# Substitutions in a minibinder against 2-isopropylmalate synthase

The binder covered a surface of Cyanophyceae 2-isopropylmalate synthase comprising a pocket lined by strand residues and a rim of loops and helices bearing aromatic and charged side chains. The 68-residue minibinder met this surface through its first and third helices and its C-terminal residue. All structures and binding effects described here were computed, and none was tested experimentally.

Target sequence: MQATSLKSKVIIFDTTLRDSELMAGVKFDTQQKMQLAQMLAALGVDVIEAGYPGFFRKDYDALYMISKQIKETIICGLASSKPDEIVDVALAIKPALRGRIHIYTPFKHQKESGALATDLEVIQESIKLARTYRDDIEWSAFDALNLEADNLCRVVETAIKSGATTINIPDTFGEASPETFVKQLDRLIQRVPNIDQATISVHCHNDRGLAIANSIAALNVGVRQIECTINGLGARKGNADLVAVVQSIAEHSQFYTDIDATGLPDASTLVHQMTGIKLA

Starting binder sequence: GRIQSPEELSDFLEDLNQRFLKLYAKPGVTLEQLRNAHLDLLRERGLSEDSPQLEEVFKSFVDFFLAF

In silico complex, binder last:
Amino acid sequence: MQATSLKSKVIIFDTTLRDSELMAGVKFDTQQKMQLAQMLAALGVDVIEAGYPGFFRKDYDALYMISKQIKETIICGLASSKPDEIVDVALAIKPALRGRIHIYTPFKHQKESGALATDLEVIQESIKLARTYRDDIEWSAFDALNLEADNLCRVVETAIKSGATTINIPDTFGEASPETFVKQLDRLIQRVPNIDQATISVHCHNDRGLAIANSIAALNVGVRQIECTINGLGARKGNADLVAVVQSIAEHSQFYTDIDATGLPDASTLVHQMTGIKLA
Amino acid sequence: GRIQSPEELSDFLEDLNQRFLKLYAKPGVTLEQLRNAHLDLLRERGLSEDSPQLEEVFKSFVDFFLAF
């Protein structure tokens, strides 16, 4: 009987502990980060991005404590492509049973003619360094939707060849519509020869009120990780709201998450209580 | 002047972060506005406007705020 065989899992990547702090007035101390991490793990979140330790010293301690305590959930830290930042993440998550290093690479080739080869070398070297510490490497294409399409394909191909296992495509300024975003993603996925070796992730901002719609539409072209925050907290008009993303996925029979939906109201309430930021 | 301790650097980064967050609360923030916020902080703290360390901090902040 083949009729029941194939639902695709969507990986829920939560960045409340890191990206929400780009919203003015949102700052979690280490104990608050631990409490939220425990709640996110109990909720069934697949990946918890809990800090940027090379840039914010306090995040090192929070990541380390969370890594010691949380055993079943992937604990993720953010780094730029700078070697010292990558090493700081690796050390901060070292106690984690399951750890991810998430790298972003600012590109010079949009600003300096002939810089693409240098950007490709930085991508390669940063990911290869991270691979000496962990097997689970996420790489984000800086300002991806504004790159010339051939250049986006080349940086993504290089990241995968260098050992990235998740490729994240952000809509940094929240300017995409579902139609335009899906077209850009589909073009990338069709053209990159080694794309099948990585999970494709999206990180959609809500400046036009379309973060959830764009995230869900991306599933139709092979995206399988969605980056989100509790209550949509984040810069400007925020990120995709985790609760709304999960609820929308539940309406699609071809997809599933491991999120315990009964815990969603309590998760939203806890974040509201800690931040004073009302729900959207 | 120069930043002389990890604690002073941490305070500088936090203050710069808050200034950038205020600018990013409204649409249409420009690189000039971000640069001026950095220069204002340098001047308020008596720090050199020619420091390569502090210029690298500015560039890293711009990259971080534009990454996602």

Each candidate was built on and compared with the reference, the best design up to that point.

## Candidate 1: Phe61Met

Binder Phe61, in helix 3, rested against target Phe55. With methionine in its place, predicted binding moved upward, and the candidate became the reference. Met61 kept the contact, and binder Leu13 now also reached target Phe55. A flexible side chain may have let both helices settle around that ring.

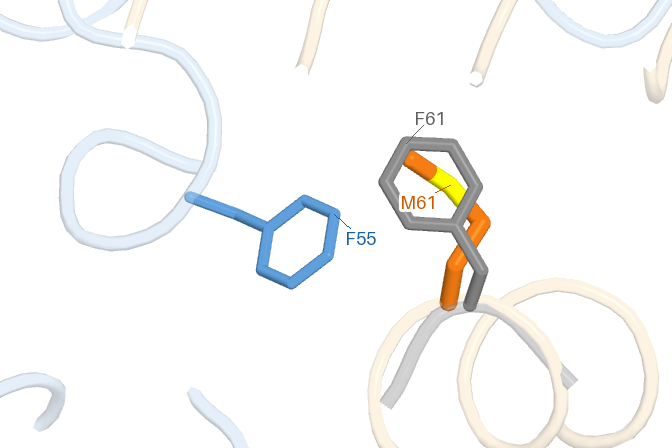
Phe61Met beside target Phe55, with the old side chain in gray, the new one in orange and the target in blue. The close-ups each come from a single predicted structure, whose polar contacts are dashed; the discussion ignores those that don't recur across predictions.

## Candidate 2: Leu21Phe and Phe68Trp

Binder Leu21, in helix 1, touched target Leu22. The terminal Phe68 occupied the pocket formed by target Arg18, Leu78, His102, Tyr104, Ser140 and His203, with its backbone hydrogen-bonded to His205. The pair was predicted to underperform the reference by a wide margin and was dropped. The binder could not be placed reliably. Added bulk may have caused crowding, but this candidate alone could not show at which position.

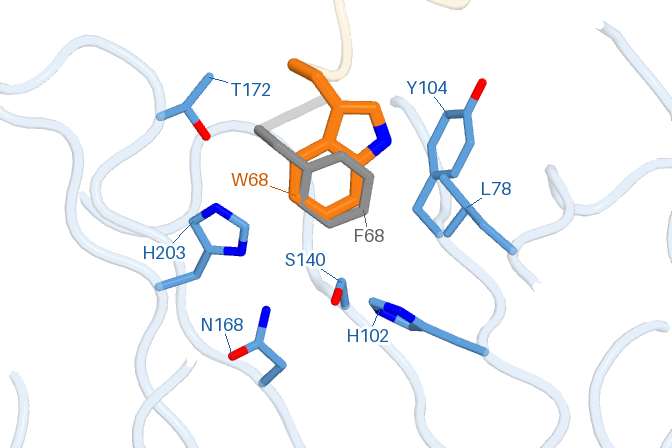
Phe68Trp among target Leu78, His102, Tyr104, Ser140 and His203.

## Candidate 3: Glu56Gln

Binder Glu56, in helix 3, formed a salt bridge with target Lys82. The predicted effect of glutamine was weaker binding, so the reference stood. Gln56 only grazed the lysine, although binder Ser10 gained contact with target Arg57. Because glutamine resembles glutamate in size, the lost charge was the probable cause.

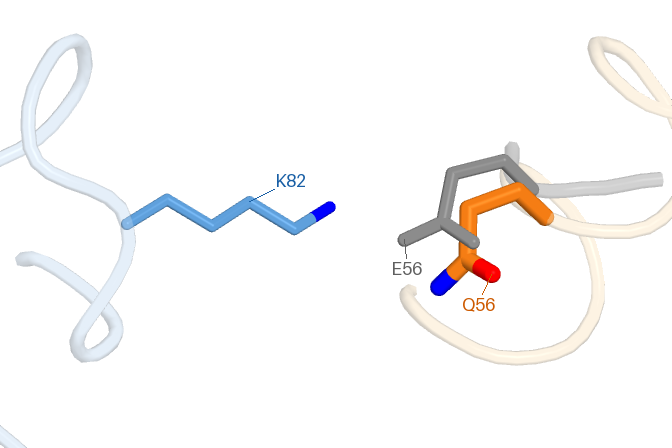
Glu56Gln beside target Lys82.

## Candidate 4: Ser10Asp and Leu66Asn

Binder Ser10, in helix 1, lay just within reach of target Arg57, while Leu66, in helix 3, contacted target Phe142 and Phe173. The double variant was predicted to bind more strongly, and both substitutions were carried forward. Asn66 retained only the Phe173 contact, and Asp10 still scarcely met Arg57, so the contacts did not explain the gain. Attraction between aspartate and arginine was plausible, but neither substitution was tested alone.

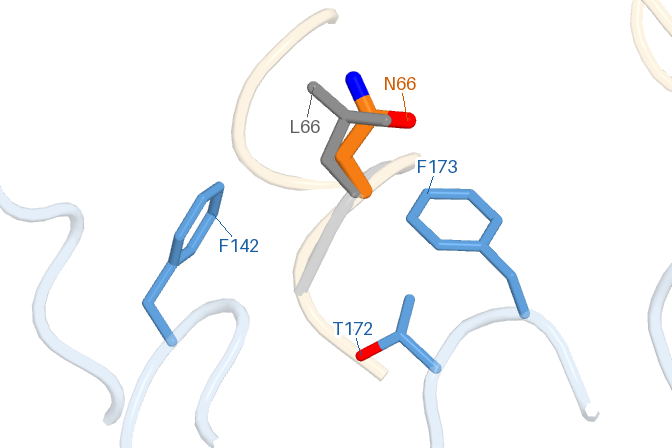
Leu66Asn with target Phe142, Thr172 and Phe173.

## Candidate 5: Glu14Asp and Ala67Tyr

Binder Glu14, in helix 1, made a salt bridge with target Lys27, and Ala67, at the end of helix 3, sat against target Tyr104 and Phe142. Together the substitutions were expected to disfavor complex formation severely, and neither was kept. No dependable binding geometry emerged. A tyrosine ring might not have fitted where a methyl group had been, and the shorter acid might have strained the salt bridge.

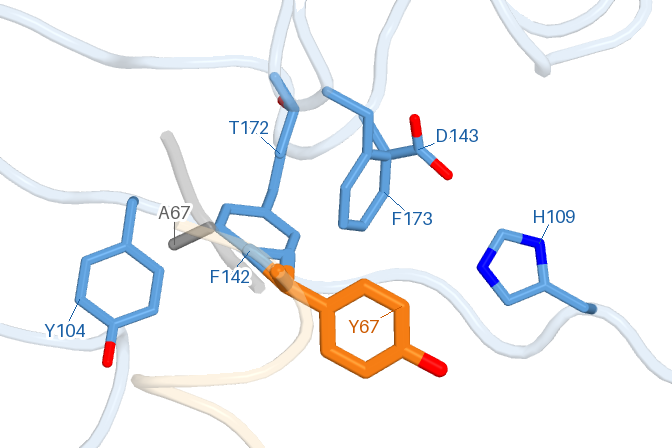
Ala67Tyr among target Tyr104, His109, Phe142, Asp143, Thr172 and Phe173.

## Candidate 6: Tyr24Trp and Met61Val

Binder Tyr24, in helix 1, brushed target Arg236, and Met61 lay against target Phe55. Predicted binding moved sharply downward, leaving the reference unchanged. Trp24 contacted target Phe173 and Arg236, and Val61 still touched Phe55. Binder Phe64 gained target Tyr104, but binder Phe68 lost target Arg18. The large indole may have shifted the binder, or β-branched valine may have suited the helix poorly; the two effects were not separated.

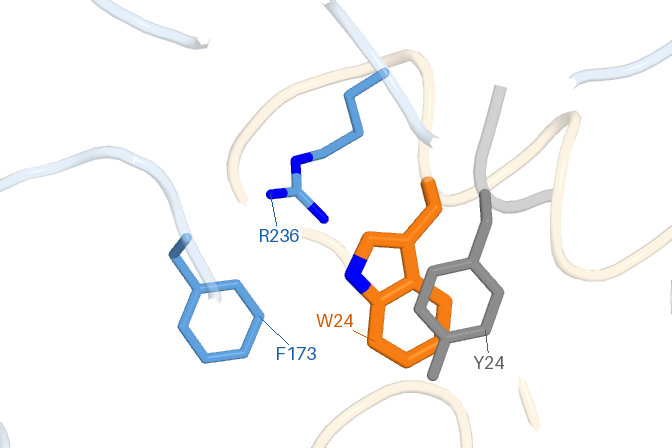
Tyr24Trp with target Phe173 and Arg236.

## Candidate 7: Glu14Leu and Asn66Ser

Binder Glu14 paired with target Lys27, and binder Asn66 touched target Phe173. In the predictions, this substitution set fell far short of the reference and was discarded. Leu14 had no consistent partner, Ser66 contacted target Phe142 instead of Phe173, and binder Phe68 again lost target Arg18. Removal of the salt bridge was a reasonable explanation, although serine could have contributed.

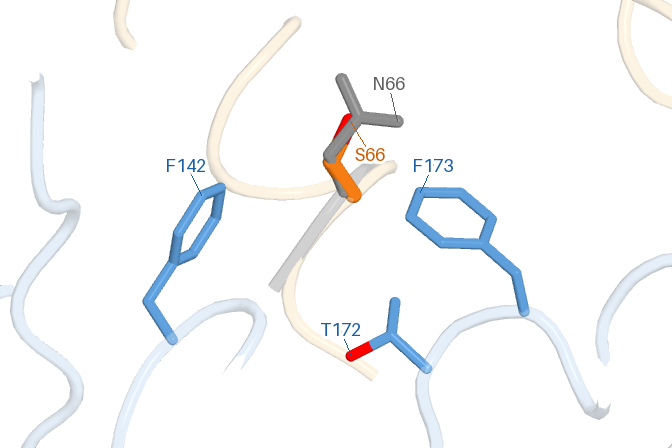
Asn66Ser with target Phe142, Thr172 and Phe173.

## Candidate 8: Glu14Asp and Phe68Tyr

These substitutions shortened the binder's acid facing target Lys27 and added a hydroxyl to its ring in the pocket around target His102, Tyr104 and His203. Their computed effect was much weaker binding, and the reference was retained. The modeled placement was too uncertain to assign contacts. Burying a hydroxyl without a well-placed hydrogen-bond partner is costly and may have been responsible, though this pair did not exclude a role for Asp14.

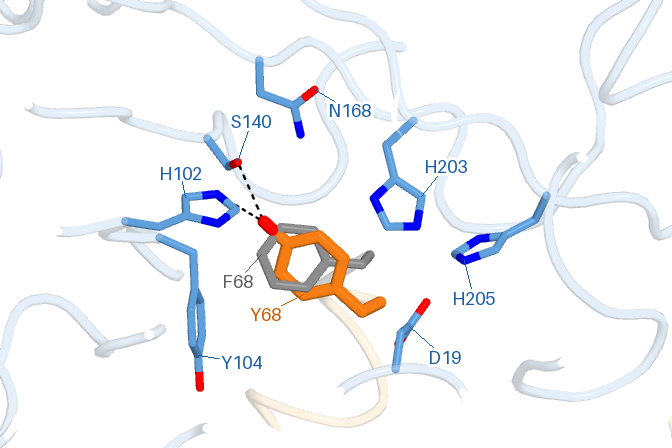
Phe68Tyr among target Asp19, His102, Tyr104, Ser140, Asn168, His203 and His205.

## Candidate 9: Phe68Trp

Binder Phe68, which contacted target Arg18, Leu78, His102, Tyr104, Ser140 and His203, was here replaced alone. The tryptophan variant was expected to bind about as strongly as the reference and was not adopted. Trp68 preserved these contacts and the backbone hydrogen bond to target His205, while binder Asn66 lost target Phe173. The pocket thus appeared to accept a larger ring, suggesting that the loss in candidate 2 arose from Leu21Phe or from the combination.

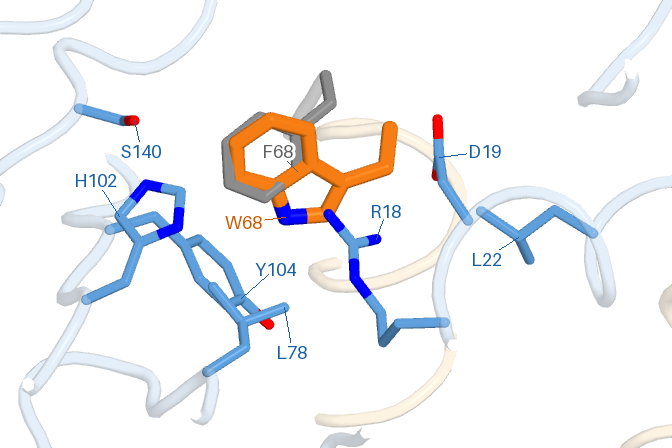
Phe68Trp among target Arg18, Asp19, Leu22, Leu78, His102, Tyr104 and Ser140.

## Candidate 10: Leu13Ile

Binder Leu13, in helix 1, leaned on target Phe55. Isoleucine was predicted to favor complex formation and entered the reference. Ile13 contacted the neighboring target Phe56, and binder Phe64 gained target Arg18. As the two isomers are similarly hydrophobic, the benefit presumably came from a shape better matched to the target's pair of phenylalanines.

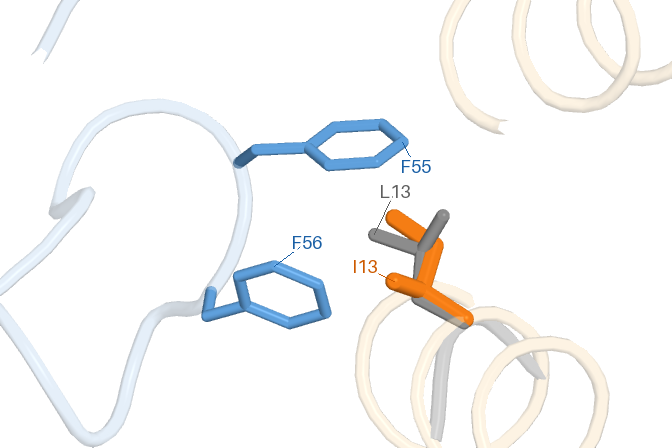
Leu13Ile with target Phe55 and Phe56.

## Candidate 11: Leu21Ala and Phe64Tyr

Binder Leu21 touched target Leu22 and Ala24, while Phe64, in helix 3, lay among target Arg18, Leu22, Tyr52, Phe56 and Leu78. The predicted direction of binding was upward, and both substitutions were kept.

Ala21 contacted target Met23 and Ala24. Tyr64 retained the ring's neighbors, added target Tyr104 and hydrogen-bonded to target Arg18. Along helix 1, binder Glu7 formed a salt bridge with target Arg57, and binder Asn17 and Gln18 hydrogen-bonded to the backbones of target Glu21 and Gly25, respectively. Alanine may have let the helix approach more closely while the hydroxyl secured the ring, but neither could be credited separately.

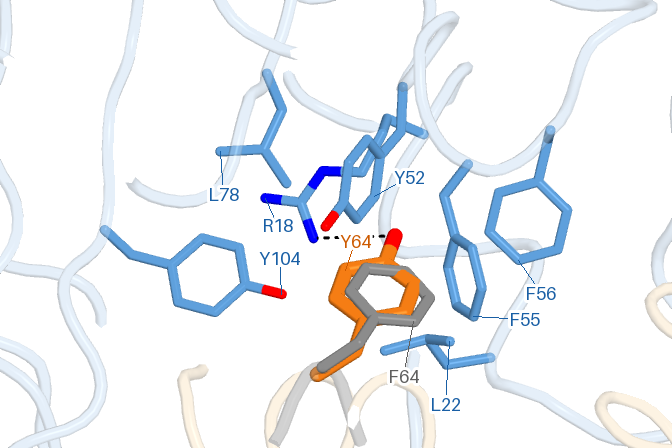
Phe64Tyr among target Arg18, Leu22, Tyr52, Phe55, Phe56, Leu78 and Tyr104.

## Candidate 12: Ile13Trp and Asn17Met

Binder Ile13 contacted target Phe55 and Phe56, and Asn17 touched target Phe56 while hydrogen-bonding to the backbone of target Glu21. The pair was computed to underperform the reference and was set aside. Trp13 kept both aromatic partners, and Met17 lay against target Glu21, Leu22 and Phe56 without the hydrogen bond. Binder Tyr64 exchanged target Tyr104 for Phe55, and binder Val57 and Met61 lost target Phe55 and Phe56, respectively. The missing bond, or displacement of helix 3 by the indole, could have accounted for the decline.

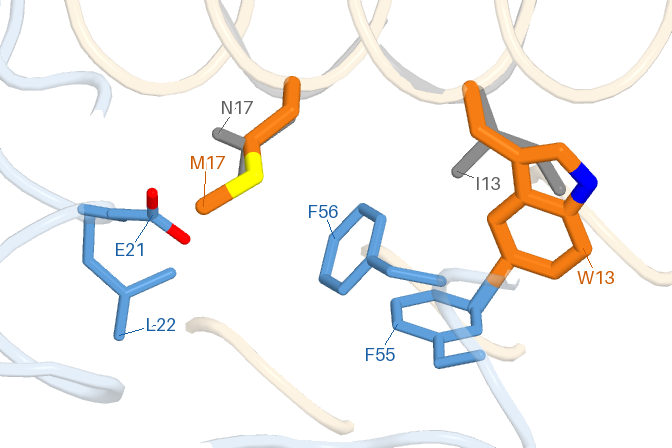
Ile13Trp and Asn17Met with target Glu21, Leu22, Phe55 and Phe56.

## Candidate 13: Glu14Asp

Binder Glu14 bridged to target Lys27 and also touched target Phe56. With aspartate, predicted binding was neither appreciably stronger nor weaker, and glutamate was retained. Asp14 lost Phe56 but kept the salt bridge, so charge seemed to matter more than length. This pointed to Ala67Tyr and Phe68Tyr as the likelier liabilities in candidates 5 and 8, although those were built on an earlier reference.

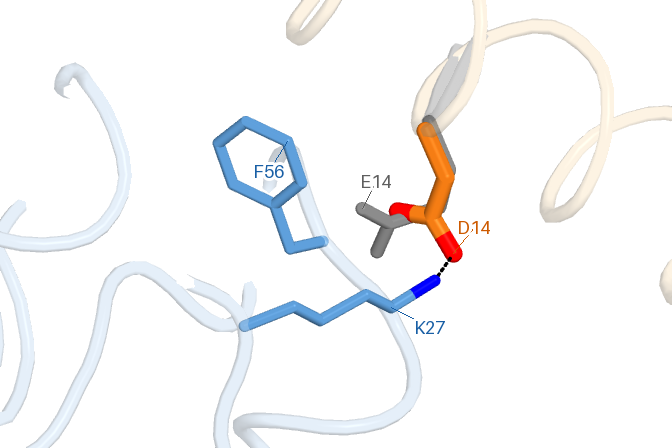
Glu14Asp with target Lys27 and Phe56.

## Candidate 14: Gln18His

Binder Gln18 hydrogen-bonded to the backbone of target Gly25. Histidine was expected to leave complex formation essentially unaffected and was not carried forward. His18 made no persistent contact with the target, suggesting that the original bond contributed little, perhaps because water could replace it.

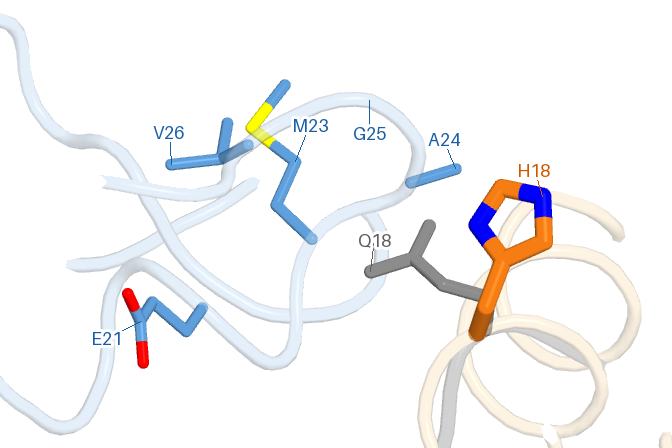
Gln18His with target Glu21, Met23, Ala24, Gly25 and Val26.

## The resulting design and the target's preferences

Candidate 11 was the best design overall, carrying Ser10Asp, Leu13Ile, Leu21Ala, Phe61Met, Phe64Tyr and Leu66Asn. It was predicted to bind far better than the starting design, and its interface was modeled with confidence.

Final binder sequence: GRIQSPEELDDFIEDLNQRFAKLYAKPGVTLEQLRNAHLDLLRERGLSEDSPQLEEVFKSMVDYFNAF

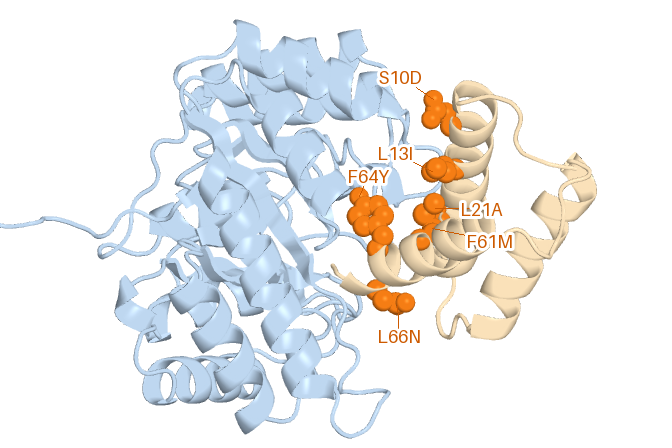
The whole final complex, with the target in pale blue, the binder in pale orange and the side chains that differ from the start as orange spheres.

The predictions favored a binder with two aromatic anchors: phenylalanine or tryptophan at position 68 in the strand-lined pocket, and a ring at 64, where tyrosine could hydrogen-bond to target Arg18. Against target Phe55 and Phe56, they favored medium-sized hydrophobic side chains, namely binder Ile13 and Met61. Around this core, acids at binder positions 14 and 56 complemented target Lys27 and Lys82, and in the best design Glu7 and Asp10 both paired with target Arg57. That design also had alanine at 21 and 67, and asparagine at 17 and 66.

The predictions disfavored neutralizing binder position 56. On the less direct evidence of paired substitutions, they also argued against removing the charge at 14, placing tyrosine at 67 or 68, adding bulkier rings at 13, 21 or 24, and using methionine at 17 or valine at 61.